# Mutating a nanobody against a peptidase S26 domain

The target is a peptidase S26 domain-containing protein from Actinomycetota, and the sequence used here may be just one domain of it. Its binding site consists mostly of β-strands, with hydrophobic side chains lying beside an exposed stretch of backbone.

Target sequence: MFGFSTVVVSGNSMSPAYNQGDFLLIRSLSGQRHTFSIGQVYLVQDPNREGVKLLKRLKESRMEHGIIRYWVEGDSKESNDSRSWGWLEGDKFVGKVLLRYRKG

Starting nanobody: QLQLQESGPGLVKPSETLSLTCTVSGGSISSRRYAWGWIRQPPGKGLEWIGHIIYGGRAYYNPSLENRVTISVDTSKNQFSLKLSSVTAADTAVYYCARSIIYYAEVEPRGESYRGQGTLVTVSS

The two are predicted to dock like this:
Amino acid sequence: MFGFSTVVVSGNSMSPAYNQGDFLLIRSLSGQRHTFSIGQVYLVQDPNREGVKLLKRLKESRMEHGIIRYWVEGDSKESNDSRSWGWLEGDKFVGKVLLRYRKG
Amino acid sequence: QLQLQESGPGLVKPSETLSLTCTVSGGSISSRRYAWGWIRQPPGKGLEWIGHIIYGGRAYYNPSLENRVTISVDTSKNQFSLKLSSVTAADTAVYYCARSIIYYAEVEPRGESYRGQGTLVTVSS
Repeated sequence: MFGFSTVVVSGNSMSPAYNQGDFLLIRSLSGQRHTFSIGQVYLVQDPNREGVKLLKRLKESRMEHGIIRYWVEGDSKESNDSRSWGWLEGDKFVGKVLLRYRKG
Repeated sequence: QLQLQESGPGLVKPSETLSLTCTVSGGSISSRRYAWGWIRQPPGKGLEWIGHIIYGGRAYYNPSLENRVTISVDTSKNQFSLKLSSVTAADTAVYYCARSIIYYAEVEPRGESYRGQGTLVTVSS
């Protein structure tokens, strides 16, 4: 069962689409069978820091041996994302950005 | 323990105003780390965010509803409310009040999101 939450943007990894201090409405994701859309921004679990959540844009999905893998990037070229992490599985996707309701 | 309980009429006529109240017990609606608001689930469809109030009293609404919705707070009763005007059959849904956590990106979240059991509101002639 899904709920909603808010993320306050920190840092510049999604600039210029989202900037520090922006309040974003997030639909919480649970379960294994979500459809993720190329070009959408998601709240993802950092694969290297437990409990840390990051905003990234889904750039590509790929089916390999019955498993879907996902490539995510920040909009900033300096973002730490799949360019260093590699592909993620769907269990790292914890929320979908729906809209910005307050600018920072 | 925190409890959220929806109350209000279960039947509303088209063009009238849907009015619901959420009574909060086991916690204060004045907390700065939460948003307090309303979500709904039409029959056979997913959850839709209606809107919420952040500490300090500013309300934010789903753009698709913004011209018809008002959320307000009564801190003396630890309650908040929803008014949705000019309803049609498309507004038939289970309505939930909810406490939503505010995350800061790159910071581990504190607290939990929570919602009530929901109340069906049917819009019918």

All structures and binding outcomes here are computed, not measured. Residues are numbered sequentially along each chain, not by an antibody scheme.

In the starting model, the binder's CDR3 loop lies along the target like an extra strand, making backbone hydrogen bonds with target Thr6, Val8 and Lys53. Framework residues Ile39, Leu47 and Trp49 gather around target Phe4, while CDR2 meets target Tyr101. Each variant is built on the template, meaning the best design so far, and compared with it.

## S100K

What does a lysine do near the start of CDR3?

S100K is predicted to be severely damaging. Lysine keeps the serine's hydrogen bond to the backbone of target Phe4 and adds packing there. However, binder Leu47 loses Phe4, and binder Ile101 loses its backbone bond to target Thr6, suggesting that the long, positive side chain unsettles its surroundings.

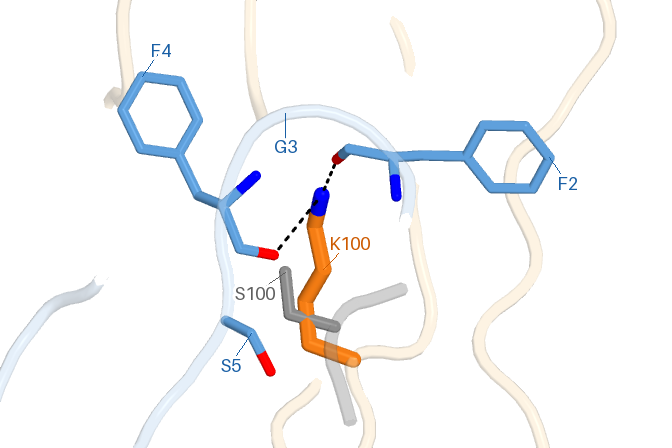
S100K, with the old side chain in gray, the new one in orange and target Phe2, Gly3, Phe4 and Ser5 in blue. Only one of the repeated predictions is pictured each time, with dashes for its possible hydrogen bonds; the text follows the consensus of the predictions, so the two can differ.

## H52N, I102N and Y103D

How do smaller polar residues fare in CDR2 and CDR3?

This variant is predicted to be highly damaging. In the template, His52 hydrogen-bonds to target Tyr101, Ile102 rests on target Thr6, and Tyr103 covers target Ser5 and Val7. No reliable binding arrangement remains, perhaps because the replacements offer less nonpolar surface.

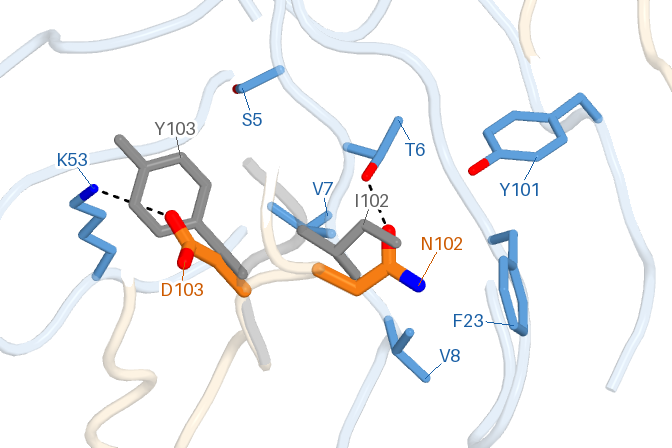
Y103D and I102N with target Ser5 through Val8.

## Y60F, Y103I and A105V

What if three side chains become more hydrophobic?

The combination is predicted to be very damaging, and the binder's position becomes uncertain. CDR2 Tyr60, which lies against target Tyr101 and Arg102, loses its hydroxyl, while branched side chains enter the CDR3 stretch paired with target Thr6 and Val8. This variant alone cannot separate their effects.

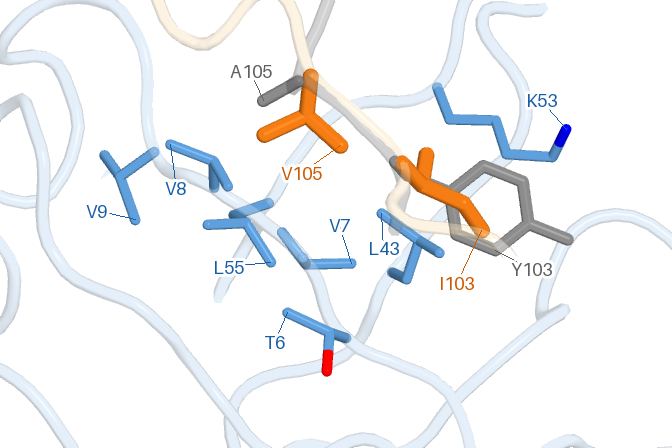
A105V and Y103I with target Val7, Val8, Leu43 and Leu55.

## Y103I

What does isoleucine at binder position 103 do alone?

It is predicted to be severely damaging, enough to account for the previous result. The tyrosine's contacts with target Ser5 and Val7 give way to a poorly defined complex. Isoleucine generally suits strands, so its branched shape may be the problem here.

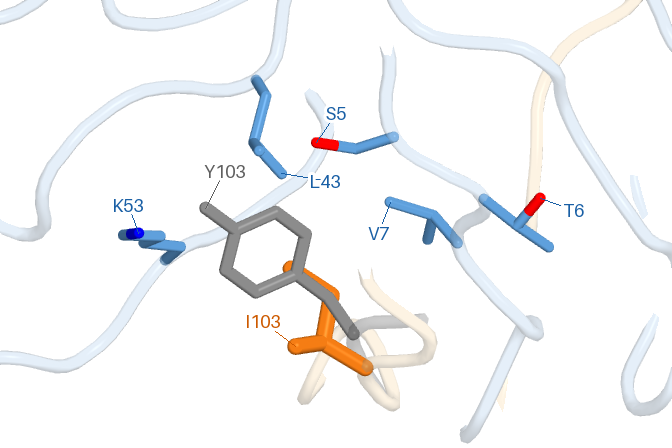
Y103I with target Ser5, Thr6, Val7 and Leu43.

## S100I, Y103S and S113Y

How does CDR3 respond when two side chains grow and one shrinks?

Together, the mutations are predicted to be damaging. Ile100 trades the hydrogen bond to target Phe4 for contact with Ser5, and Tyr113, like the serine before it, only grazes Phe4. Ser103 keeps the strand pairing and adds a hydrogen bond to the target Thr6 backbone, but gives up packing against Ser5 and Val7. These losses may outweigh a new contact between binder Ala105 and target Leu55.

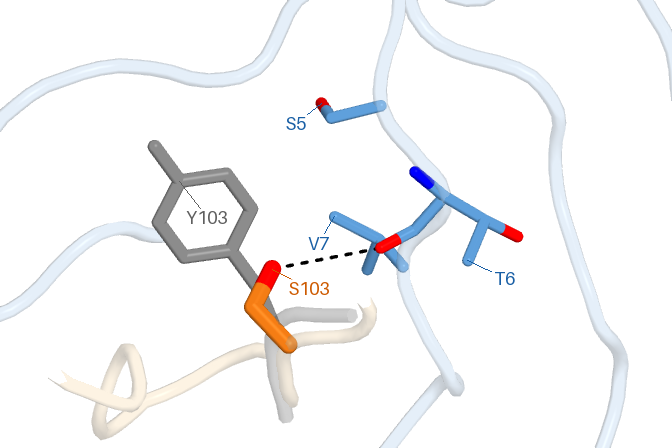
Y103S with target Ser5, Thr6 and Val7.

## R33D, Y103P and A105G

What follows from a charge reversal in CDR1, with proline and glycine in CDR3?

The set is predicted to be strongly damaging, with no dependable complex. Binder Arg33 has no consistent target contact, whereas Tyr103 and Ala105 pair with the target's backbone. Proline and glycine both tend to destabilize strands, making them the likelier causes.

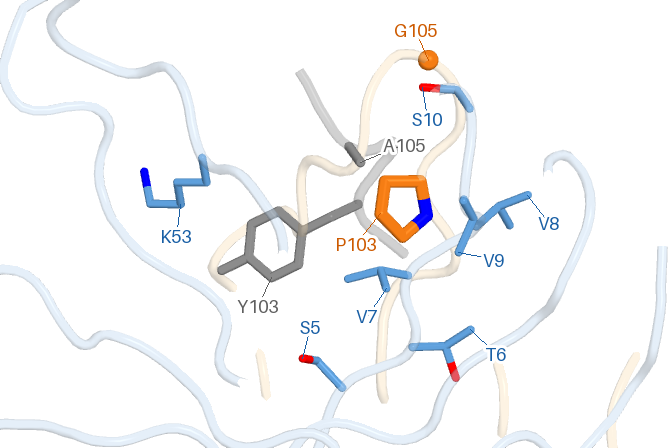
Y103P and A105G with target Ser5 through Ser10.

## I54K, A105W and E108L

How does a charge in CDR2 combine with a more hydrophobic CDR3?

These mutations are predicted to be highly damaging. In the template, Ile54 touches target Phe23 and Tyr101, Ala105 bonds to target Val8, and Glu108 brushes target Gly51. The variant cannot be placed reliably, possibly because lysine disturbs an aromatic patch or tryptophan crowds the strand.

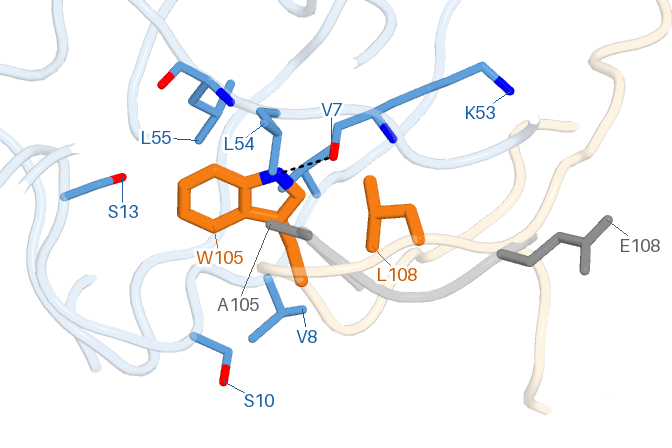
A105W and E108L with target Val8, Ser10, Lys53 and Leu55.

## Y103P

What does proline at binder position 103 do by itself?

Y103P is predicted to be severely damaging, leaving no convincing binding mode. Tyr103 makes backbone hydrogen bonds with target Thr6 and Val8. Proline has no amide hydrogen to donate and also removes the aromatic ring, so it probably disrupts both pairing and packing.

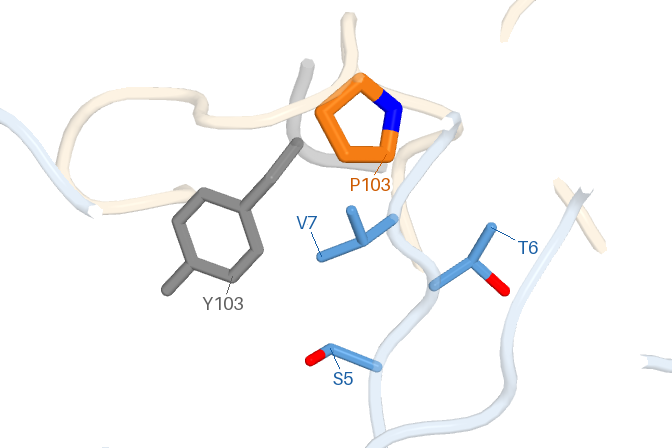
Y103P with target Ser5, Thr6 and Val7.

## Y60K, I102H and Y104W

What happens with lysine in CDR2 and new rings in CDR3?

This trio is predicted to be very damaging. It replaces the side chains that lie against target Tyr101 and Arg102 (binder Tyr60), Thr6 (binder Ile102) and Val8 (binder Tyr104). The resulting model is too uncertain to show which mutation matters most.

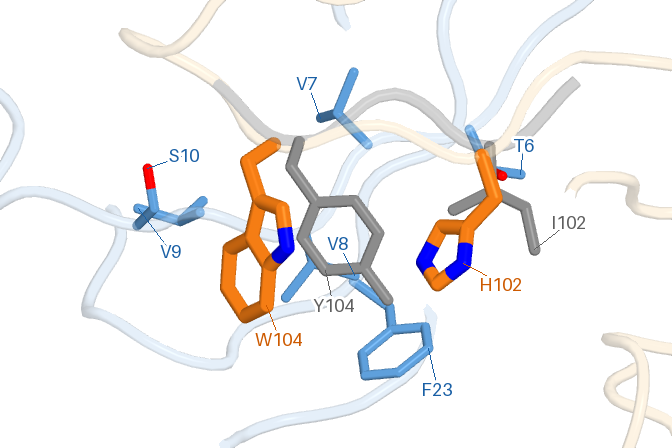
Y104W and I102H with target Thr6, Val8 and Phe23.

## S100R, I102P and E106D

How does CDR3 take arginine, proline and a shorter acid?

The variant is predicted to be strongly damaging and has no well-defined placement. Arginine brings positive charge to the position beside target Phe4, as lysine does, and proline enters the paired strand. Aspartate may also reach target Leu54 less well than Glu106. Any of these could contribute.

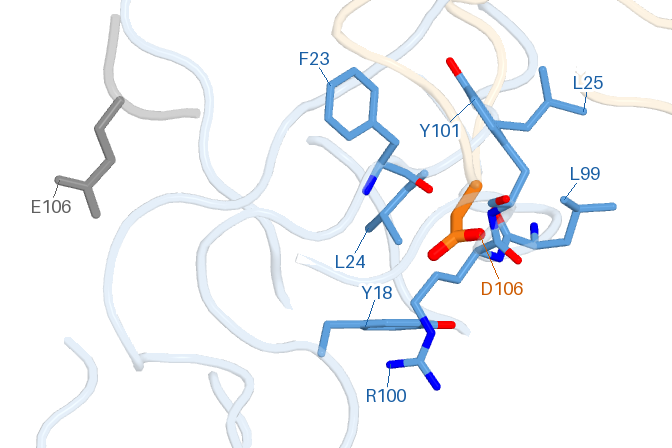
E106D, with the variant laid onto the earlier design's pose, shown with target Phe23, Leu25, Leu99 and Tyr101.

## I102P

What is the effect of that proline alone?

I102P is predicted to be severely damaging, with no trustworthy complex. Binder Ile102 packs against target Thr6 and sits between residues that hydrogen-bond to the target's backbone. Proline probably bends this segment out of alignment.

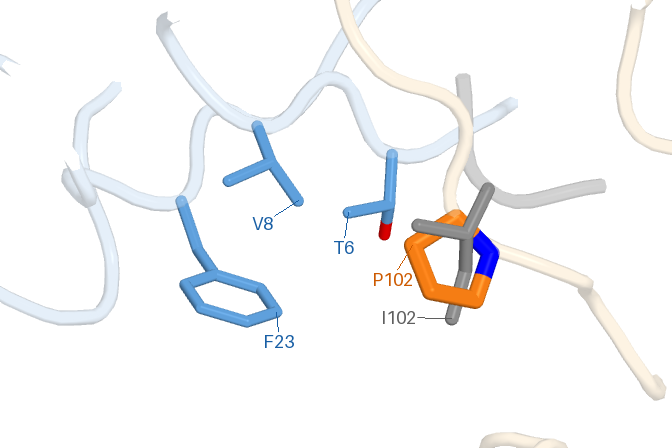
I102P with target Thr6, Val8 and Phe23.

## H52E

Can glutamate stand in for the CDR2 histidine?

The swap is predicted to be highly damaging. Binder His52 both hydrogen-bonds to target Tyr101 and packs against it, and the variant has no clear docking position. Glutamate can accept a hydrogen bond, so the missing ring or a partly buried charge may be responsible.

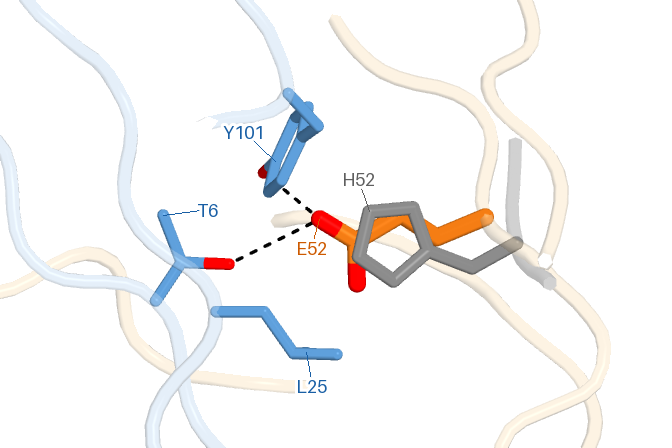
H52E with target Thr6, Leu25 and Tyr101.

## A105V

Is there room for valine at CDR3 position 105?

A105V is predicted to be tolerated, leaving the design about level with the template. Valine keeps alanine's backbone bond to target Val8, adds another to Ser10, and reaches target Val7, Leu43 and Leu55. The binder also shifts, which may offset these gains. The mutation is not carried forward.

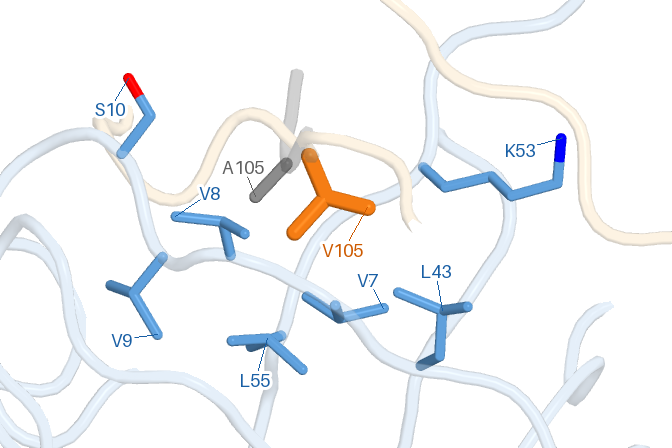
A105V with target Val7, Val8, Ser10, Leu43 and Leu55.

## H52Y, S100T and E106R

What if three side chains in CDR2 and CDR3 get larger?

Together they are predicted to be very damaging, and no credible interface emerges. Tyr52 enlarges the ring facing target Tyr101, Thr100 adds a methyl group beside target Phe4, and Arg106 reverses the charge near target Lys53. Crowding and repulsion are plausible, but neither is isolated.

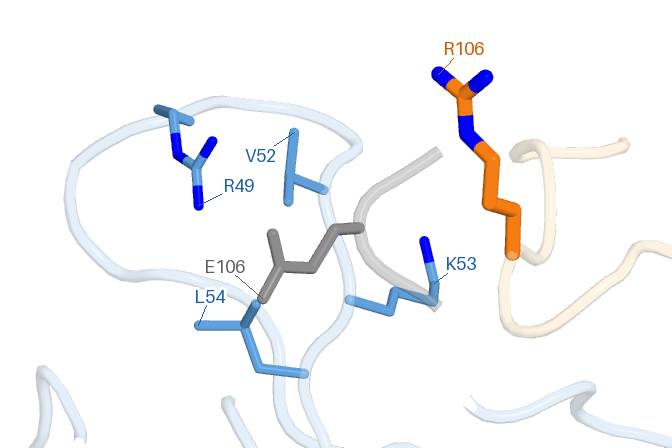
E106R, with the variant laid onto the earlier design's pose, shown with target Arg49, Val52, Lys53 and Leu54.

## S100D

What does an aspartate do near the start of CDR3?

S100D is predicted to be advantageous, and this variant becomes the template. Aspartate packs against target Phe4 instead of hydrogen-bonding to its backbone, and binder Ala105 gains contact with target Leu55. The contrast with lysine suggests that negative charge suits this position, although no charged partner appears among its contacts.

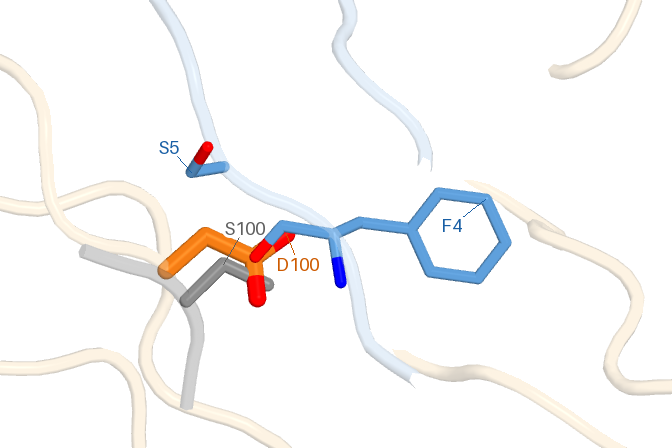
S100D with target Phe4 and Ser5.

## I101D

How does a second aspartate fare next door?

I101D is predicted to be damaging, so the template keeps its isoleucine. Either residue makes the backbone hydrogen bond to target Thr6, and the contacts do not explain the decline.

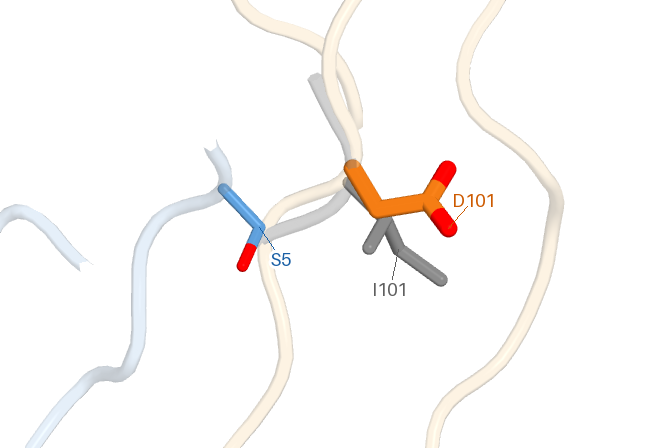
I101D with target Ser5.

## Y60F, I102L and Y103K

What comes of two conservative mutations and a lysine in CDR3?

The variant is predicted to be severely damaging, with its placement unresolved. Y60F and I102L modestly alter the side chains facing target Tyr101 and Thr6, respectively. Lys103 is the likelier cause, since it puts a charge where this template's Tyr103 meets hydrophobic target Val7 and Leu43, but it is not tested alone.

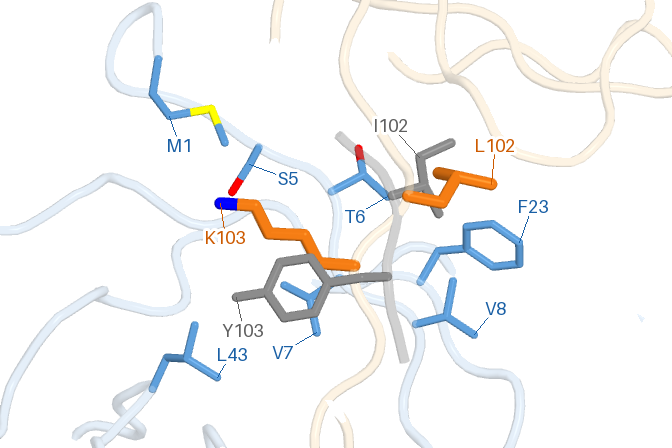
Y103K and I102L with target Thr6, Val7, Phe23 and Leu43.

## D100E, I101D and Y103F

What if CDR3 lengthens one acid, gains another and drops a hydroxyl?

This combination is predicted to be advantageous, and all three mutations are carried forward. Glu100 retains the packing against target Phe4, and Asp101 the backbone bond to target Thr6. Phe103 preserves the strand pairing and contacts with target Val7 and Leu43, and now packs against Thr6 too. Since I101D alone is predicted to be damaging, its companions may outweigh or alter its effect, but no single mutation can be credited.

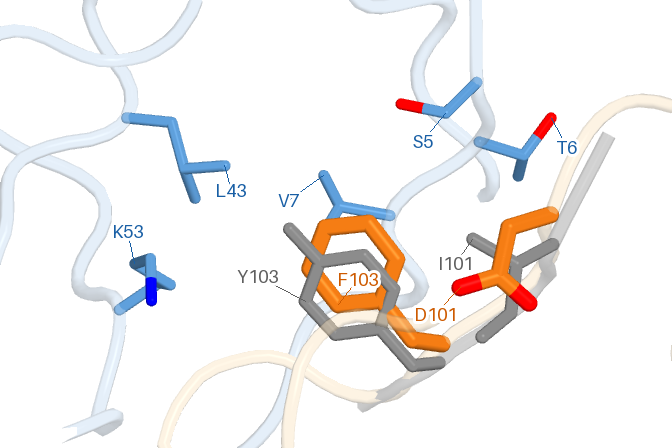
Y103F and I101D with target Ser5, Thr6, Val7 and Leu43.

## The final design: S100E, I101D and Y103F

The last variant is the best overall, with a confidently modelled interface and a large predicted advantage over the start.

Final sequence: QLQLQESGPGLVKPSETLSLTCTVSGGSISSRRYAWGWIRQPPGKGLEWIGHIIYGGRAYYNPSLENRVTISVDTSKNQFSLKLSSVTAADTAVYYCAREDIFYAEVEPRGESYRGQGTLVTVSS

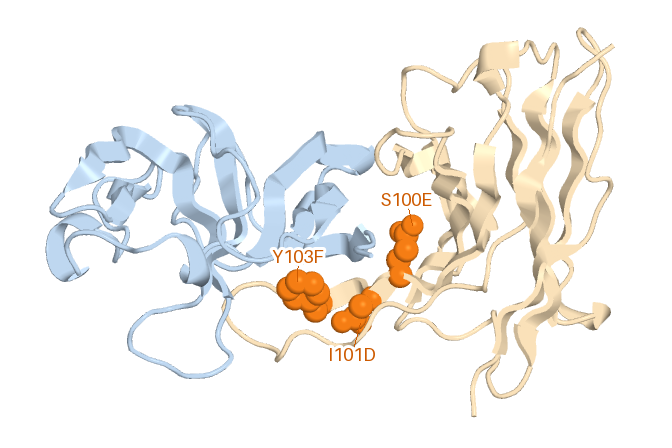
The final complex, with the target in pale blue, the binder in pale orange and the side chains changed by S100E, I101D and Y103F as orange spheres.

## What does this target want from a binder?

The predictions favor an extended CDR3 whose residues 101 to 106 pair with the backbone of target Thr6, Val8 and Lys53. Position 103 does best with tyrosine or phenylalanine against target Val7 and Leu43, and position 100 with an acid beside target Phe4. Position 105 accepts alanine or valine, while Asp101 is supported only alongside Glu100 and Phe103.

The favored design also keeps hydrophobic Ile39, Leu47 and Trp49 around target Phe4, and the rings of His52 and Tyr60 against target Tyr101. Binder Ile102, Tyr104 and Glu106 still cover target Thr6, Val8 and Leu54, respectively, though few alternatives are tested singly.

The predictions argue against proline at binder position 102 or 103, isoleucine at 103, lysine at 100 and glutamate at 52, each of which is very damaging on its own in the models.